# Swaps in a nanobody against a bacterial response regulator

The target is a bacterial response regulator.

Target sequence: MLQILLIEDEQRIAELIKRGLEEQGYAVTVAFDGLTGKKLAIGNQYDIIITDIILPSINGIDLCKQIRNVKPDVPINVVCF

Starting nanobody, numbered sequentially like the target: QVQLVETGGGLVQPGGSLRLSCAASGFTFIPILMGWARQVPGKGLEWVSYINYGGDSDYQDSVKGRFTISRDNAKSTVYLQMNSLKPEDTAVYYCATLAVDLDTQRISSSWGQGTQVTVSS

Predicted complex (target, then binder):
């Protein structure tokens, strides 16, 4: 079973994503803030890390586009909106 | 990669209605989450409404009771019915999705290019 860390501070969105992923057979751990998420990501083995999915700032949209264009130092299993 | 196309934006008077559509296409995928965020002039991006594959949805407080999100799984399309529009709803509306690629088992996100909604007298 693939293990997912979901870092999302909006609880309503996090629950929508968690349920959707669980229906597809993923195991999901949720962190509601970046500090907790970072600690979990460092201390544990996850197959996929999902962060900043739904509420990018204007700079966050540009950052996500920049990350998608950035070379392979971006973790392949980190999803950024 | 999933491609998203938004339609339905435009100019409307206060109290009016618009229906946005977002059609997703690409390789075989499951849209775990689809929905809308908006860029309000002079403010940052804010979420509007999202719906997951199972049909569960939620709304930002400022639009509850006025906006309704729905989906058509056969067409891979999500809709946003916007009623009782106010000038503060003026924004660029972006469709977004989080999806599983069934061939590779990868999870990816995509955003549309946006559609302008203007609510003005």
């Amino acid at each position: 079973m693939l293990q997912i860390l979901l870092i999302e501070d909006e609880q309503r969105i996090a629950e929508l994503i968690k349920r959707g992923l669980e229906e597809q057979g993923y195991a999901v751990t949720v962190a509601f803030d970046g500090l907790t998420g970072k600690k979990l990501a460092i201390g544990n083995q996850y197959d996929i890390i999902i962060t900043d999915i739904i509420l990018p700032s204007i700079n966050g949209i540009d950052l996500c586009k920049q990350i998608r264009n950035v070379k392979p130092d971006v973790p392949i299993n980190v999803v950024c909106f | 990669q999933v491609q998203l196309v938004e339609t339905g934006g435009g100019l409307v008077q206060p109290g009016g209605s618009l229906r946005l559509s977002c059609a997703a296409s690409g390789f075989t995928f499951i849209p775990i989450l689809m929905g809308w965020a908006r860029q309000v002039p002079g403010k940052g991006l804010e979420w509007v409404s999202y719906i997951n594959y199972g049909g569960d949805s939620d709304y930002q407080d400022s639009v509850k009771g006025r906006f309704t999100i729905s989906r058509d799984n056969a067409k891979s399309t999500v809709y946003l019915q916007m009623n009782s529009l106010k000038p503060e709803d003026t924004a660029v509306y972006y469709c977004a999705t989080l999806a599983v690629d069934l061939d590779t088992q990868r999870i990816s996100s995509s955003w549309g290019q946006g559609t302008q909604v203007t609510v003005s007298s």

All structures and binding effects here are computed estimates that still need experimental confirmation.

## V100I + S109I

With V100I + S109I in place in CDR3, predicted binding rises over the starting design. V100 only grazes the target's Y26, whereas I100 rests against both Q24 and Y26. I109 keeps serine's contact with target F81 and adds V79. Extra nonpolar surface probably helps, though neither swap is tested alone. This mutant becomes the current lead.

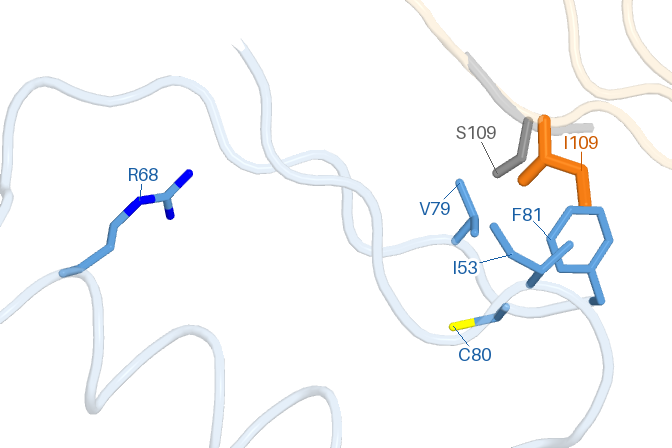
S109I near target V79, C80 and F81, with the old side chain gray, the new one orange and target residues blue. These views use one predicted model apiece and draw its polar contacts as dashes; the discussion ignores those that don't recur across predictions.

## L33Y

Per the model, binding after L33Y moves sharply downward from the current lead. In CDR1, L33 lies against the target's helix residues L16 and I17, and the tyrosine mutant cannot be placed reliably. A large ring with a polar tip may be a poor fit for this greasy spot.

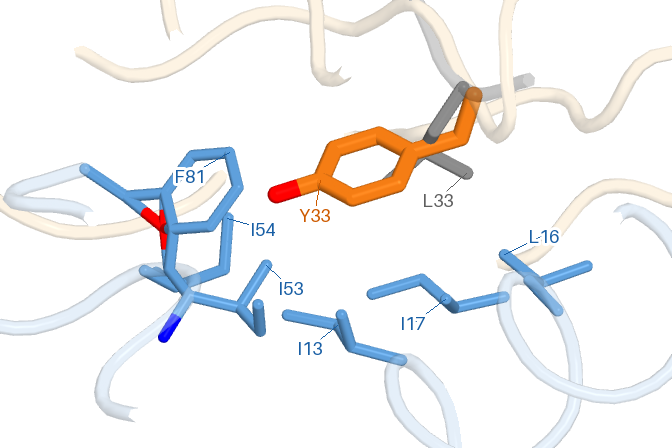
L33Y laid onto the earlier design's pose, near target I13, L16 and I17.

## I30H + I107Y

I30H + I107Y: predicted binding deteriorates badly versus the current lead. I30 in CDR1 normally touches target Q24, and I107 in CDR3 touches target I50. Both become more polar rings, which could disturb the fit, but there is no dependable structure to show which swap matters.

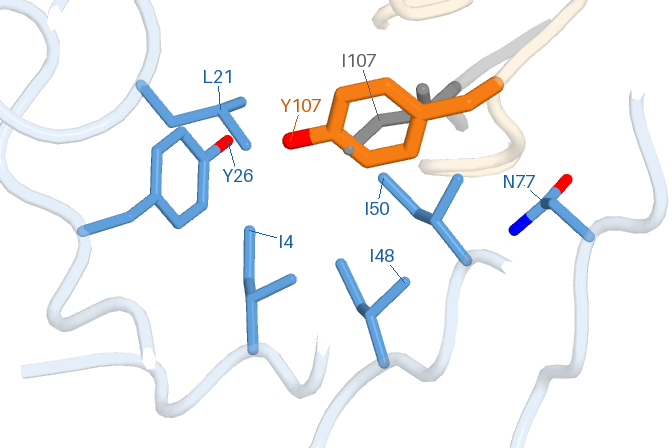
I107Y among target L21, I48, I50 and N77.

## D58V + I107Q

Against the target, the D58V + I107Q mutant is predicted to perform far worse than the current lead. Its binding position is uncertain. The swaps remove a CDR2 negative charge beside target R12 and put an amide where isoleucine meets target I50, and either could be costly.

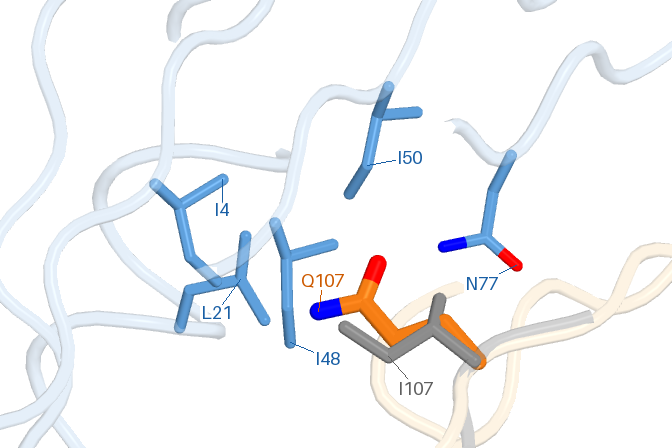
I107Q laid onto the earlier design's pose, near target I48, I50 and N77.

## I107L

As a result of I107L, predicted affinity is lost relative to the current lead. Leucine meets target L21 and I48 instead of I50. The two side chains match in size and are similarly hydrophobic, so the position of the branch seems to matter. I107 stays.

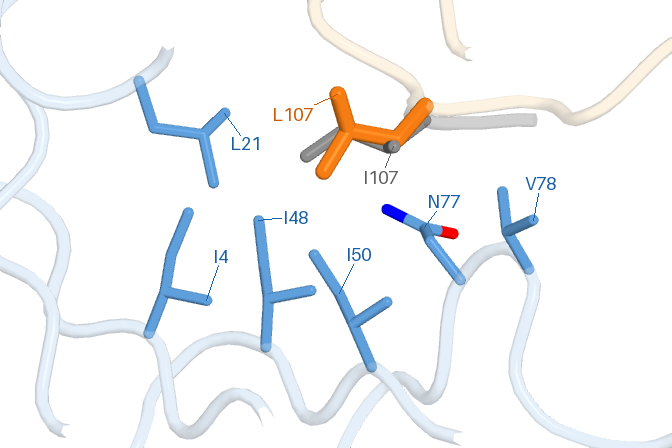
I107L beside target L21, I48 and I50.

## I32L + G54A

With I32L + G54A in place, predicted binding falls far below the current lead, and no reliable complex emerges. I32 in CDR1 normally sits on target G20 and L21, while the backbone of G54 in CDR2 hydrogen-bonds to target E23. Leucine may fit the helix less closely, or alanine may restrict a backbone shape that glycine allows.

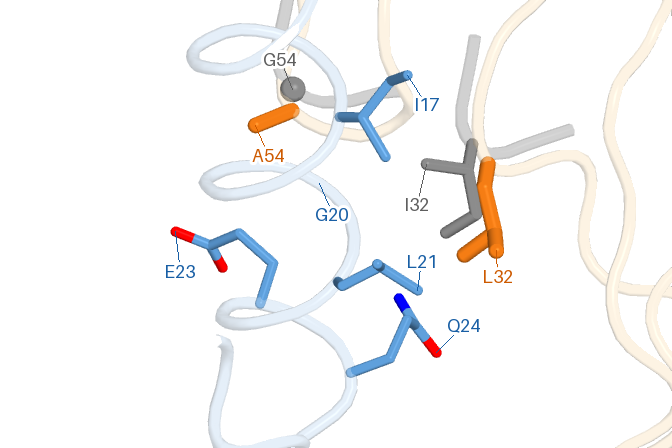
I32L + G54A near target G20, L21 and E23.

## I30Y + I107W

Modelled binding after I30Y + I107W moves steeply downward from the current lead. Bulky aromatics replace the isoleucines that meet target Q24 and I50, respectively. Crowding is a reasonable guess, though the mutant's placement is too uncertain to confirm it.

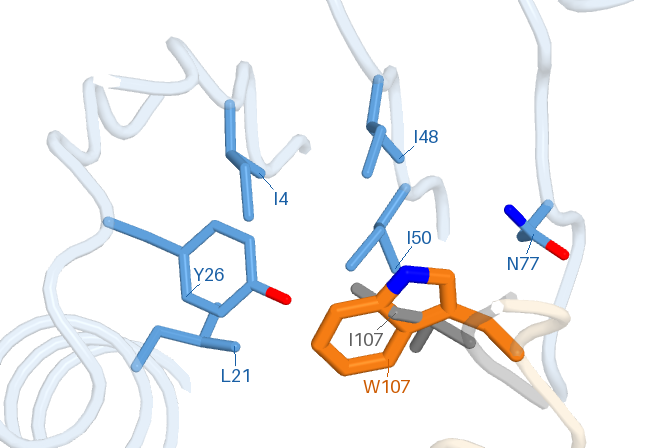
I107W among target L21, Y26, I48 and I50.

## Y50F + I107S

Y50F + I107S: computed binding deteriorates greatly versus the current lead. In CDR2, Y50 lies against target I13 and I54, but F50 only brushes I13 and L16. S107 meets target N77 in place of I50. Both sites give up hydrophobic contact, so the loss cannot be pinned on the missing tyrosine hydroxyl.

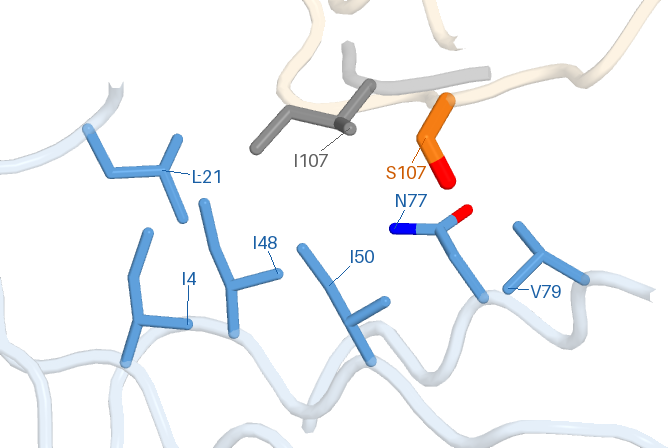
I107S near target I48, I50 and N77.

## Y50Q + D58E

The Y50Q + D58E mutant is expected to perform much worse than the current lead, and it has no trustworthy bound structure. Glutamine removes the ring that covers target I13 and I54, while glutamate lengthens the acid beside target R12. Losing the ring is the bigger chemical change, but the two effects are not separated.

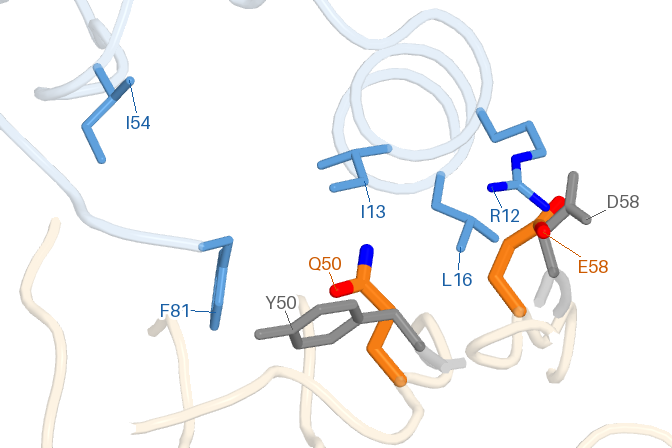
Y50Q + D58E near target R12, I13 and I54.

## Y50R + I100V

As a result of Y50R + I100V, much of the current lead's predicted affinity is lost. Arginine brings a charge to the site facing target I13 and I54, and valine shortens the side chain that reaches target Q24 and Y26. Both could hurt, although the model settles on no clear arrangement.

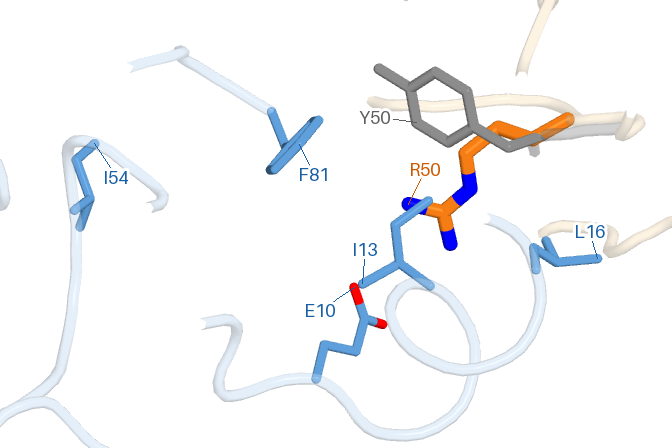
Y50R near target E10, I13 and I54.

## L33F

With L33F in place, predicted binding falls far short of the current lead. F33 keeps target L16 and I17 and adds I13, and the binder's D58 gains a salt bridge to target R12. However, the binder's L98 loses target I17. The contacts alone don't explain so large a drop, but together with L33Y it suggests that a ring is too bulky here.

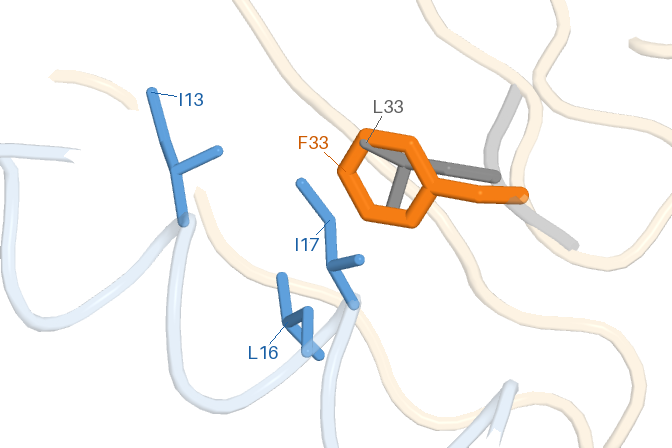
L33F beside target I13, L16 and I17.

## I109F

Per the model, binding after I109F moves upward from the current lead. F109 keeps target V79 and F81 and also reaches C80. Elsewhere, the binder's I32 picks up target Q24, and its Y50 picks up target F81. A broad ring plausibly covers this nonpolar stretch better than isoleucine does. This mutant is now the current lead.

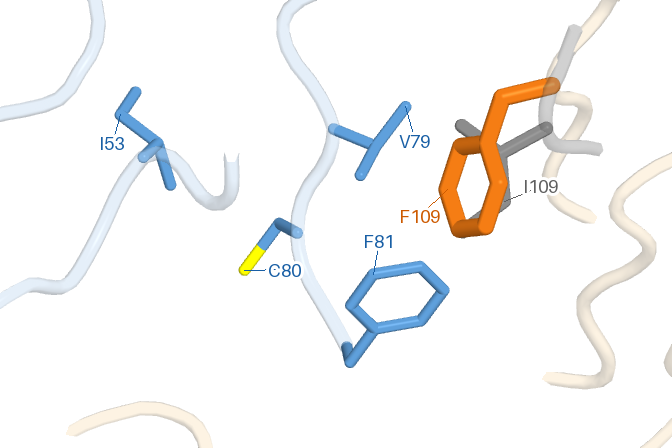
I109F beside target V79, C80 and F81.

## I32F + I100V

I32F + I100V: predicted binding deteriorates sharply versus the current lead. F32 keeps target G20 and L21 but loses Q24, while V100 keeps target Y26 and loses L21 and Q24. The binder's N52 also drops its hydrogen bond to the backbone of target L16. New contacts from L98 to target F81 and from Q105 to target L2 apparently cannot offset a looser hold on the helix.

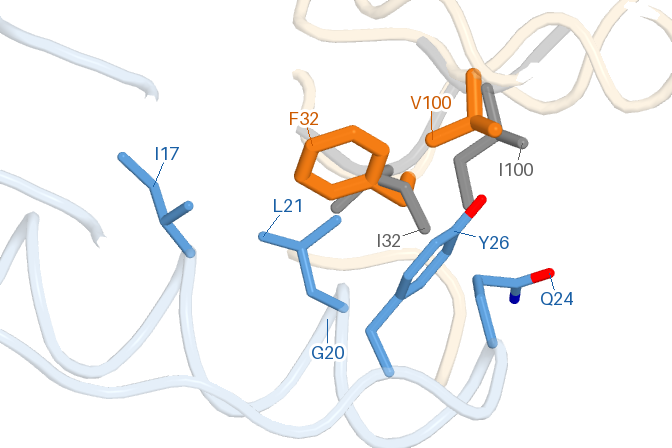
I32F + I100V near target G20, L21, Q24 and Y26.

## Y50W + Y53S

Against the target, Y50W + Y53S is modelled to perform far worse than the current lead. W50 keeps target F81 but loses I13, and the binder's W47 and L98 lose target E10 and I17, respectively.

Polar contacts increase, though. Where Y53 skims target Q24, S53 hydrogen-bonds to target E23, as does the binder's G54 backbone, and D58 forms a salt bridge with target R12. These gains seem a poor trade for the lost packing.

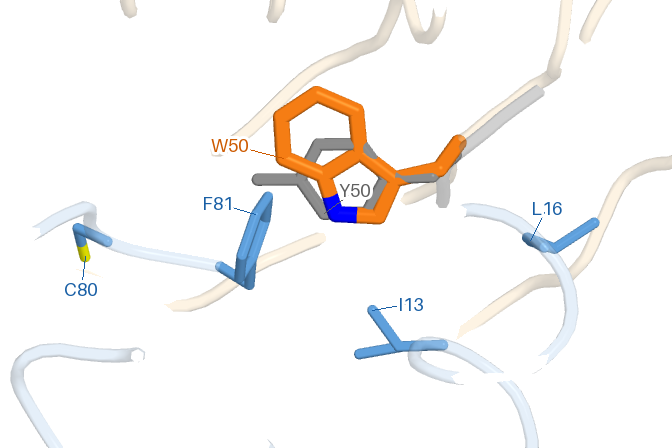
Y50W near target I13, L16 and F81.

## L102K + Q105S

As a result of L102K + Q105S in CDR3, predicted affinity is gained over the current lead. L102 has no consistent partner, whereas K102 lies against target Q24 and hydrogen-bonds to its backbone. S105 keeps a hydrogen bond to target Y26 and now nestles against it, though the bond from Q105's backbone goes.

The binder's I32 and I100 lose target Q24, and its I107 trades target I48 for N77. Hydrogen-bond donors may suit the end of this target helix, but neither swap can take sole credit. Both carry forward into the current lead.

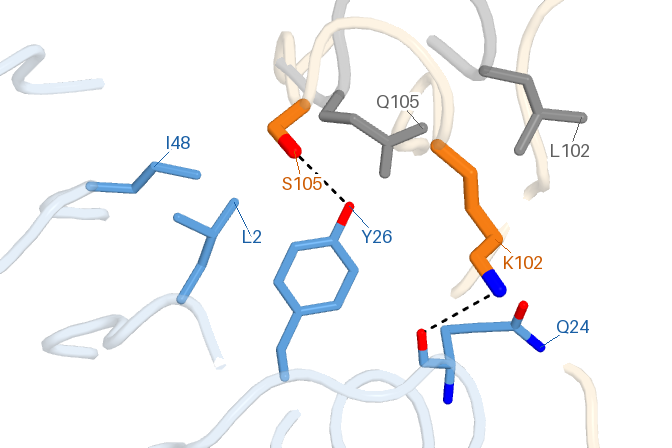
L102K + Q105S near target Q24 and Y26.

## F109V

With F109V in place, predicted binding falls below the current lead. Valine keeps target V79 but loses C80 and F81, and the binder's L98 loses target I17. This supports the idea that position 109 benefits from a large hydrophobic side chain, and F109 stays.

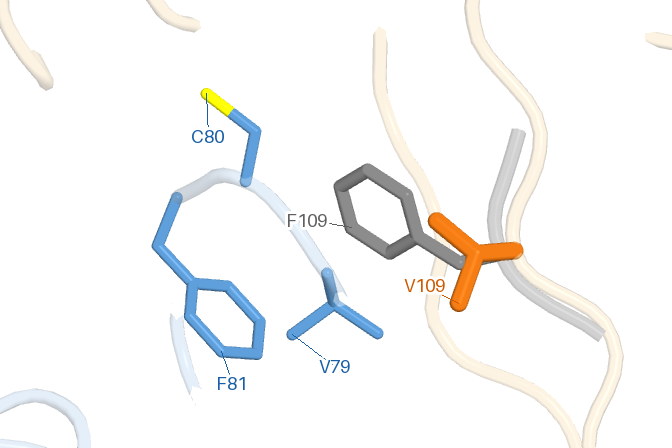
F109V beside target V79, C80 and F81.

## I32G

Computed binding after I32G drops far below the current lead, with no convincing placement on the target. Glycine removes the side chain that covers target G20 and L21, which probably leaves a gap and may also loosen CDR1.

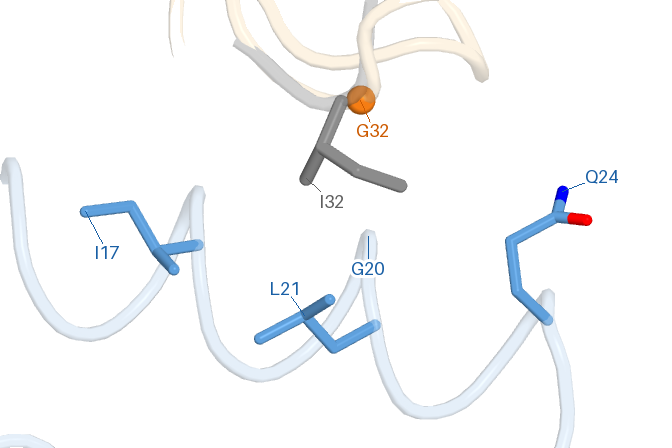
I32G laid onto the earlier design's pose, near target G20 and L21.

## The resulting design

The best design carries V100I + L102K + Q105S + S109F, all in CDR3. It is predicted to bind far better than the start, and its interface is modelled with confidence.

Final sequence: QVQLVETGGGLVQPGGSLRLSCAASGFTFIPILMGWARQVPGKGLEWVSYINYGGDSDYQDSVKGRFTISRDNAKSTVYLQMNSLKPEDTAVYYCATLAIDKDTSRISFSWGQGTQVTVSS

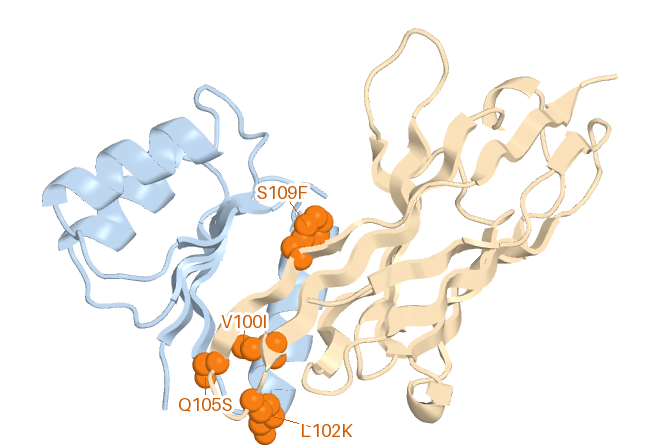
The whole final complex, with the target pale blue, the binder pale orange and side chains that differ from the start as orange spheres.

## What this target wants

The predictions favor closely fitted hydrophobic side chains. On the target's helix, that means the binder's I32 against G20 and L21, L33 against L16 and I17, and Y50 and L98 linking I13 and I17, respectively, to F81. Single swaps support leucine at binder position 33, isoleucine at 107 against target I50, and phenylalanine at 109 across target V79 to F81.

Near target Q24 and Y26, the predictions favor I100 and the hydrogen-bonding K102 and S105, though each arrives as part of a pair. The design also retains N52's hydrogen bond to the target backbone and the salt bridges from D56 and D61 to target R19 and R12.

On the binder, the predictions argue against rings at 33, glycine at 32, leucine at 107 and shrinking 109. Every mutant that replaces Y50, or puts a polar or aromatic residue at 107, also fares far worse, although always alongside another swap. Extra polar contacts do not appear to repay a disturbed hydrophobic fit.